# A minibinder against a CDI immunity protein

The starting design was an 81-residue minibinder that laid a short strand and its third helix against a CDI immunity protein domain-containing protein from Pseudomonadota.

Target sequence: MNEYLFENINYENDDEWVLKDFFNSLHLQGKLLYGVDNIIKRCGFVINETYCHYPDLQDIDPEFHFEGIMFGVWEGEKIVPEAIGFKYTKLACEKYLKLHPEDSNKVNEFLEKILS

Starting binder: MPRIILIDPERRELIARLFSEAARGESDDPELIAAVAAFLEYLRAKGITSFEDLDPSDYIRIWRIVRDAMLRLRERERRAQ

Structure prediction before any mutation:
Amino acid sequence: MNEYLFENINYENDDEWVLKDFFNSLHLQGKLLYGVDNIIKRCGFVINETYCHYPDLQDIDPEFHFEGIMFGVWEGEKIVPEAIGFKYTKLACEKYLKLHPEDSNKVNEFLEKILS
Amino acid sequence: MPRIILIDPERRELIARLFSEAARGESDDPELIAAVAAFLEYLRAKGITSFEDLDPSDYIRIWRIVRDAMLRLRERERRAQ
């Protein structure tokens, strides 16, 4: 059963639609927990056209000298404050837990790390 | 920081085909041709010779190029109607 974590996204009026699509895409690819683990560790990653990246002052490209967290999907990219990124990571974990109660130990471990 | 890049073969083939065609000038999109030429020069300067050597920021650059090209294509198709 491939259900979306975030449903009924209003692409015209939702300022955080990229983040919702990002977590939906990770879930559809079977990579939600893998992605959340890396977000918590502040480790950038690319899974096909779905990506998350942190500021990298060592990169020669000034576009990676931003503040916050970068989220990308096929249709778009958004840089958000860390608080917003972690808010949606927490929401994604909560929705994932409802669909996958068998993973509760791992999800609760992540939720504790996000809240601390 | 660990490098985490998981790219399916079909995505890798899409990228390789699109960028190879643009590198040979076989595209109706001059901004794509220019972007790919600049990206390939950047890779050469870094000494990168295979997909296995790319880091996450390199792939993000690839996807930005692809996304911008697709947006330009959508706009051209809209104007043609």

Binder I4 and L6 paired backbone to backbone with target V46 and N48, while helix 3 faced a surface of aromatic and acidic residues. All structures were computer models, and all binding outcomes were predictions drawn from them, not measurements. Each round was compared with the parent sequence, the best design up to that point.

## Helix 3 and the strand edge

Round 1 combined M1G and R64S. Binder M1 had no lasting contact, while R64 formed salt bridges with target E63 and E77. The predicted verdict was far worse. No reliable pose emerged; lost charge pairing was a plausible cause.

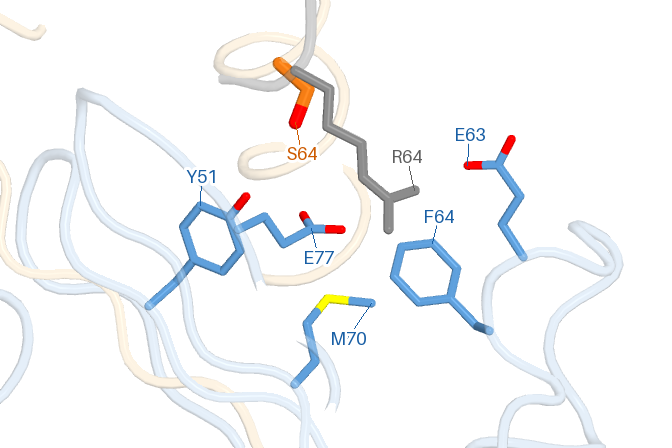
R64S overlaid on the parent's pose near target E63 and E77, with the old side chain gray, the new one orange and target residues blue. Here and below, any dashes link polar atoms that lie close in one sampled model; only those that persist from model to model count as bonds in the text.

Round 2 made I7M and R11Y. Both old residues touched target N48, and R11 also paired with target E49. Checked computationally, this looked like an upgrade, and both swaps were kept. Each retained the N48 contact, and Y11 lay against E49 and hydrogen-bonded to it. A ring offering both packing and a hydroxyl may have suited this polar edge, though neither swap was tested alone.

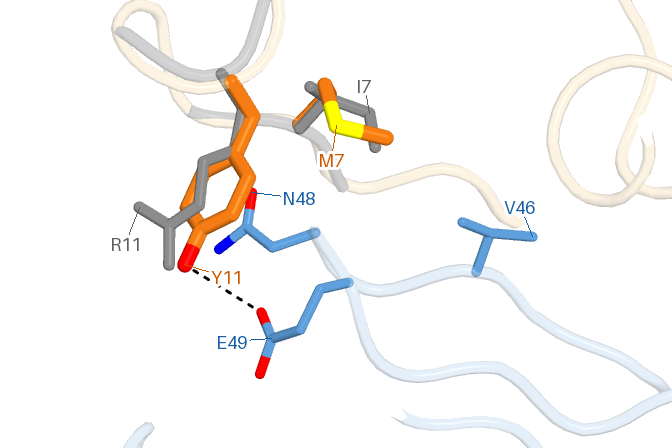
R11Y and I7M beside target V46, N48 and E49.

Round 3 paired Y11T, at that tyrosine, with I60L, where isoleucine nestled among target Y51, H53, F64 and M70. The variant was predicted to bind far more loosely than the parent sequence. It had no dependable pose, so contacts could not explain the loss.

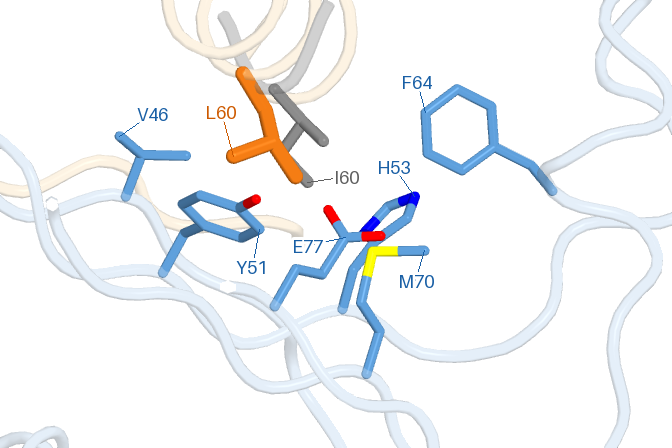
I60L overlaid on the parent's pose among target Y51, H53, F64 and M70.

Round 4 tried P56F and R67Y. Binder P56 grazed target V46; R67 hydrogen-bonded to target Y51 and the V73 and W74 backbone. Modelled binding fell sharply. F56 gained packing from target G44 to V46 and on H53 and F64, but Y67 only rested on target E75 and G76, and binder I60 left target F64 and M70. Lost hydrogen bonds or crowding could have been responsible.

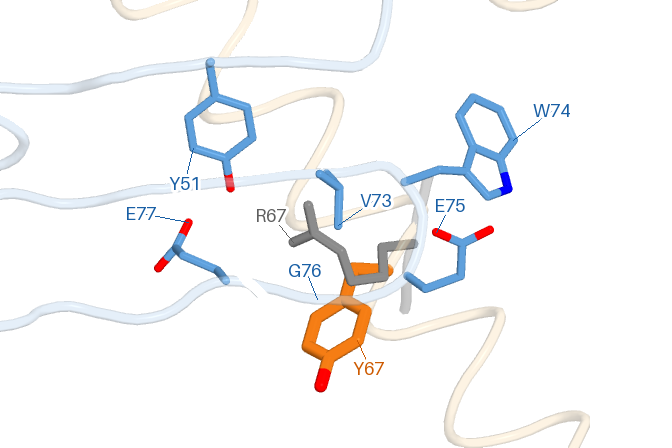
R67Y near target Y51, V73, W74, E75 and G76.

Round 5 brought D8Y, I33Q and Y42F. Binder D8 hydrogen-bonded to target N48, I33 had no regular partner, and Y42 touched target I60. The set was predicted to weaken affinity greatly. Q33 and F42 behaved like their predecessors, but Y8 lost the side-chain bond to N48, a possible cause.

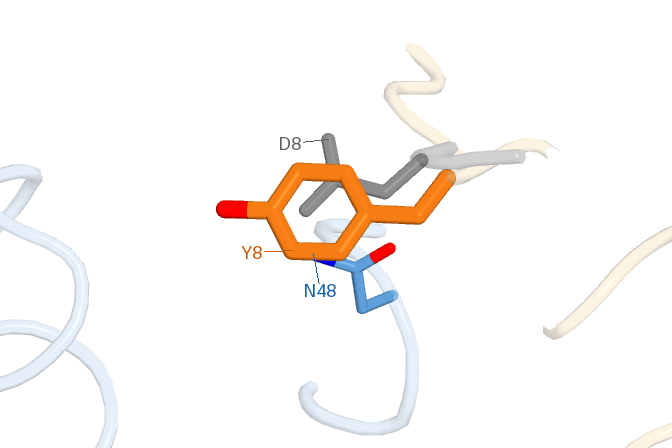
D8Y beside target N48.

Round 6 combined L14K, Y42R and I60T, at residues touching target W74, target I60 and the aromatic pocket, respectively. The computed call was far worse. K14 lost contact, R42 paired with target D61, and T60 hydrogen-bonded to target H53 but gave up target F64 and M70. The new polar contacts apparently could not replace the nonpolar packing.

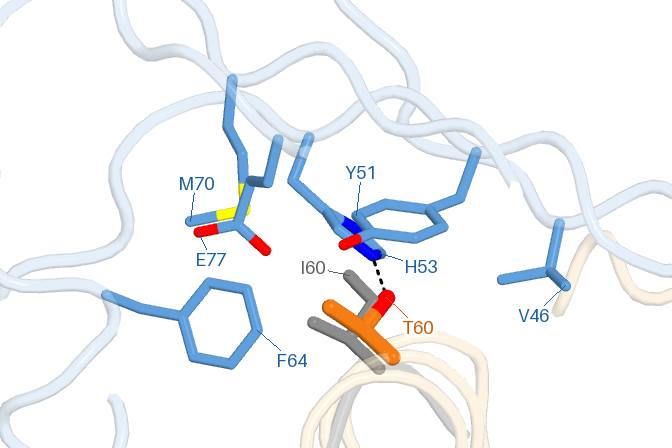
I60T among target Y51, H53, F64 and M70.

Round 7 joined D8Y, again at the partner of target N48, with I15L, at a residue without stable contact. In the model, this looked like a large downgrade. L15 gained nothing, the side-chain bond to N48 vanished, and binder I60 slipped off target M70, as it had in round 5. The repetition cast suspicion on D8Y.

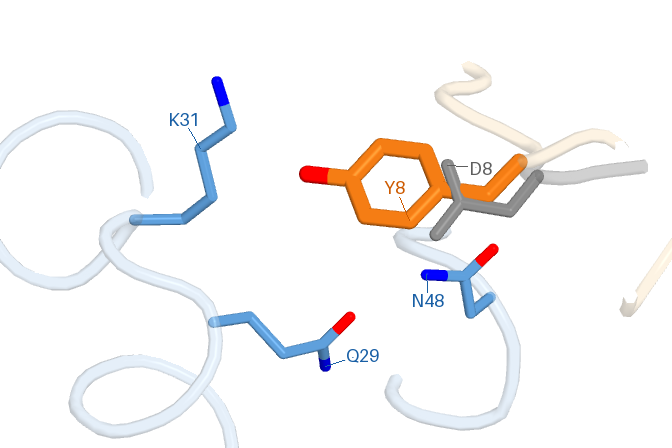
D8Y with target Q29, K31 and N48.

## The N-terminal segment and the start of helix 3

Round 8 made L6F and Y11W. Binder L6 lay against target Y34 and I47, and Y11 against target N48 and E49. The variant was expected to be much looser than the parent sequence. F6 kept its contacts, but W11 traded E49 for target W74, and binder I4 lost target Y34 and C43. The larger rings may have displaced this segment.

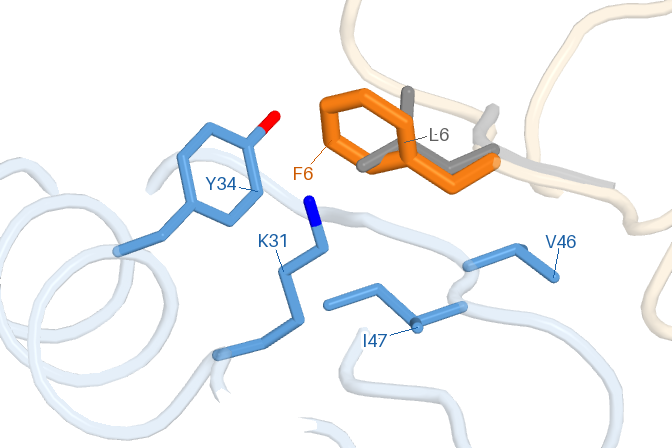
L6F near target K31, Y34, V46 and I47.

Round 9 tried I4N and S57W. Binder I4 touched target Y34, C43 and F45; S57 hydrogen-bonded to target D59 and touched F64. Predicted binding dropped steeply. No convincing pose was found, perhaps because tryptophan could not fit where serine had.

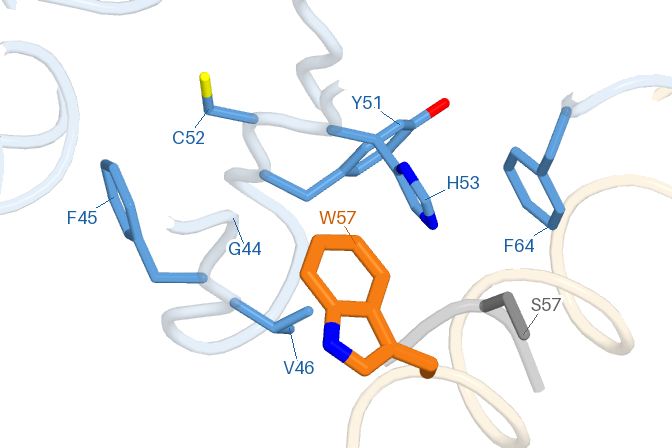
S57W near target V46, Y51, H53 and F64.

Round 10 combined I4N, at the same site, with Y42R and P56V. Binder Y42 touched target I60, and P56 skimmed target V46. The set was predicted to improve affinity and was carried forward. N4 hydrogen-bonded to target Y34, N38 and the G44 backbone; V56 settled against target G44, F45, V46 and H53; R42 only brushed target D61. The new bonds and fuller packing were plausible contributors, and the result pointed to S57W as the previous round's problem.

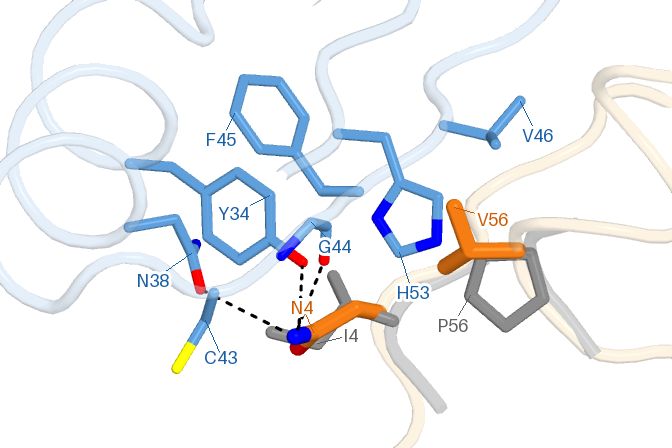
I4N and P56V with target Y34, N38, G44, F45, V46 and H53.

## Around target W74 and the acidic loop

Round 11 paired Y11N with M70F. Binder Y11 engaged target N48 and E49, while binder M70 scarcely reached target W74. The prediction came out far worse. F70 leaned on W74, but N11 had no persistent contact, suggesting that losing the tyrosine outweighed the added packing.

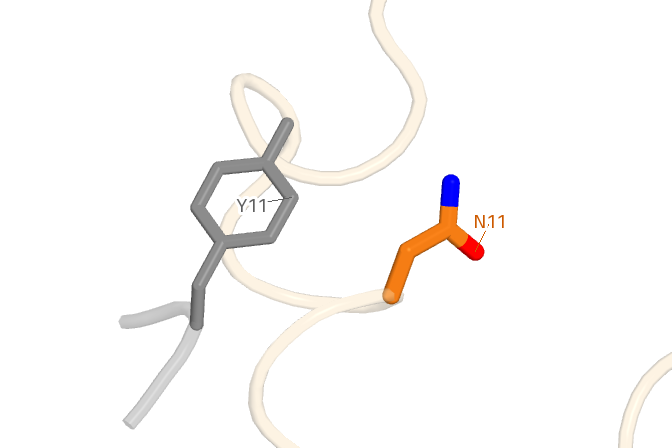
Y11N with the old binder overlaid on the new pose and no target residue close enough to draw.

Round 12 made N4Y, Y11L and W63Y. Binder N4 hydrogen-bonded around target N38, Y11 to target E49, and W63 to the target N48 backbone, beside Y51 and W74. On computation, this looked like a downgrade. Y63 preserved the tryptophan's contacts, whereas Y4 and L11 shed side-chain hydrogen bonds, the likelier cost.

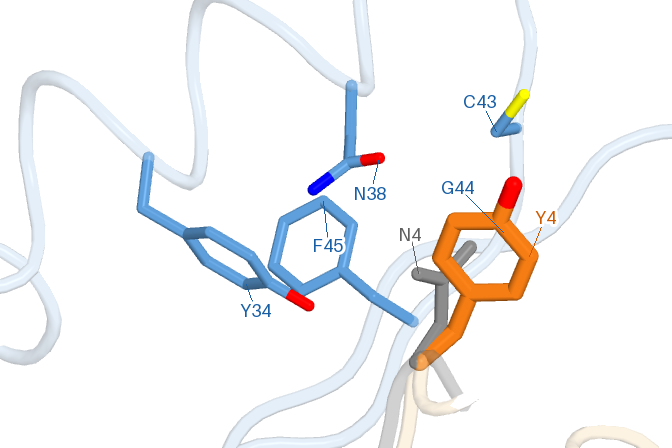
N4Y near target Y34, N38, C43 and F45.

Round 13 brought Y11W, R61E and R67L. Binder Y11 bonded to target E49, R61 paired with target D59, D61 and E63, and R67 bonded around target W74. The variant was predicted to hold far less tightly than the parent sequence. It could not be placed reliably. Repulsion between the new glutamate and the acidic loop was one possible reason.

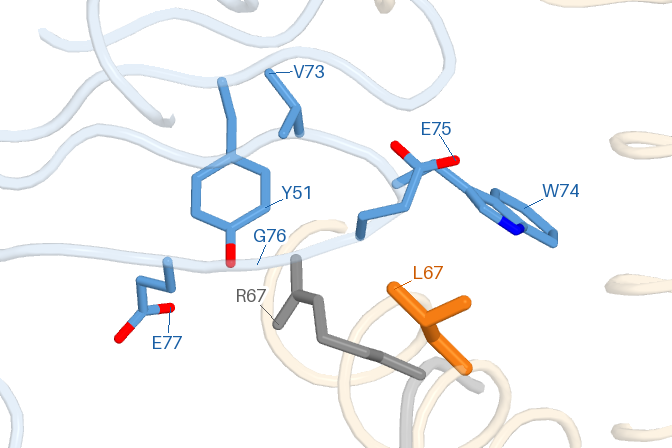
R67L overlaid on the parent's pose near target Y51, V73 and W74.

Round 14 tried R61K, facing the same acids, and V66L, where valine touched target W74. Modelled binding rose, and both swaps entered the parent sequence. K61 kept salt bridges to target D61 and E63, L66 stayed on W74, and binder M70 now joined it. Retained charge with fuller cover of the ring may have explained the gain.

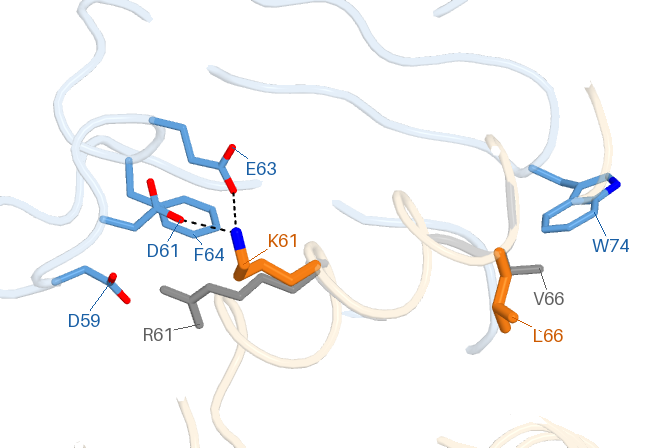
R61K and V66L with target D59, D61, E63, F64 and W74.

## The aromatic pocket and its flanks

Round 15 combined N4L and I60L. Binder N4 bonded to target N38 and G44, and binder I60 filled the aromatic pocket. The computed verdict was worse. L60 kept the same partners, but L4 retained only its backbone pairing with target V46. Those lost contacts offered one explanation, though leucine's shape in the pocket might also have mattered.

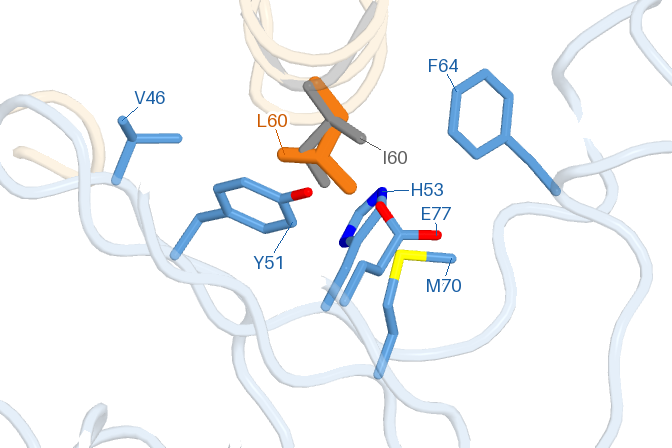
I60L among target Y51, H53, F64 and M70.

Round 16 made D8T, R64N and R67L. Binder D8 bonded to target N48, R64 to target E63 and E77, and R67 to target Y51, V73 and W74. Assessed in the model, this looked like a severe downgrade. T8 lost steady contact, and N64 and L67 only grazed the target, probably too short to replace the arginines.

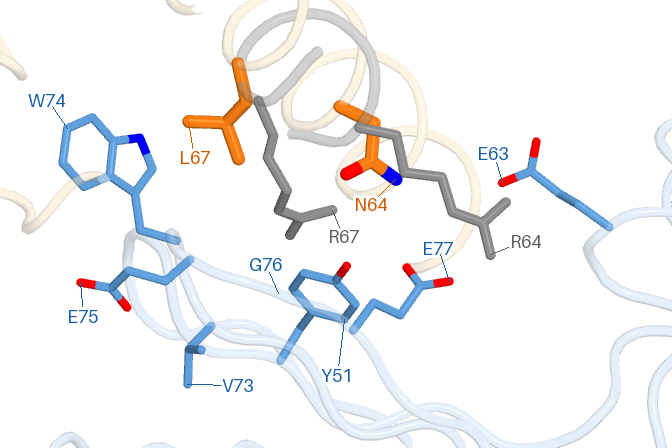
R67L and R64N near target Y51, E63, W74 and E77.

Round 17 tried L6E, R67L and M70N. Binder L6 touched target K31, Y34 and I47, while binder R67 and M70 both engaged target W74. The variant was predicted to be looser than the parent sequence. E6 paired with K31 but left Y34, L67 met target E75 and G76 without hydrogen bonds, and N70 lost W74. The new salt bridge seemingly did not repay these losses.

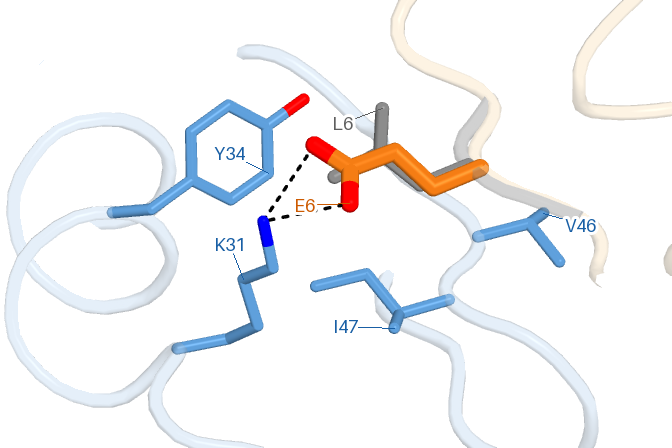
L6E near target K31, Y34, V46 and I47.

## The whole interface

The best design came from round 14 and carried I4N, I7M, R11Y, Y42R, P56V, R61K and V66L. It was predicted to bind far better than the start, with a confidently modelled interface.

Final binder: MPRNILMDPEYRELIARLFSEAARGESDDPELIAAVAAFLERLRAKGITSFEDLDVSDYIKIWRILRDAMLRLRERERRAQ

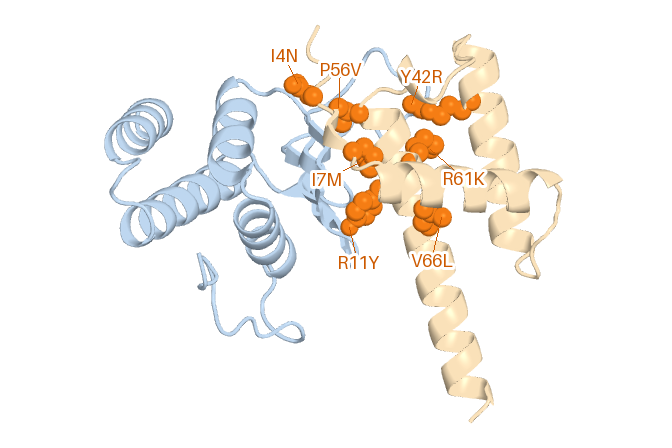
The final complex, with the target pale blue, the binder pale orange and side chains that differ from the start as orange spheres.

Because swaps always came in groups, the preferences of single positions remained inferences. Along the strand edge, the predictions favored backbone pairing with target V46 and N48, supported by a hydrogen-bonding asparagine at binder position 4, leucine at 6, aspartate at 8 and tyrosine at 11.

On binder helix 3, they favored compact nonpolar V56 and I60, a small S57, and W63, L66 and M70 gathered around target W74. Positive side chains at binder positions 61 and 64 matched the target's acids, while R67 supplied hydrogen bonds to its backbone.

The predictions argued against bulky rings at binder positions 6, 8, 56 and 57, against replacing binder Y11 or I60, and against removing or reversing the positive charges that helix 3 presented to the target.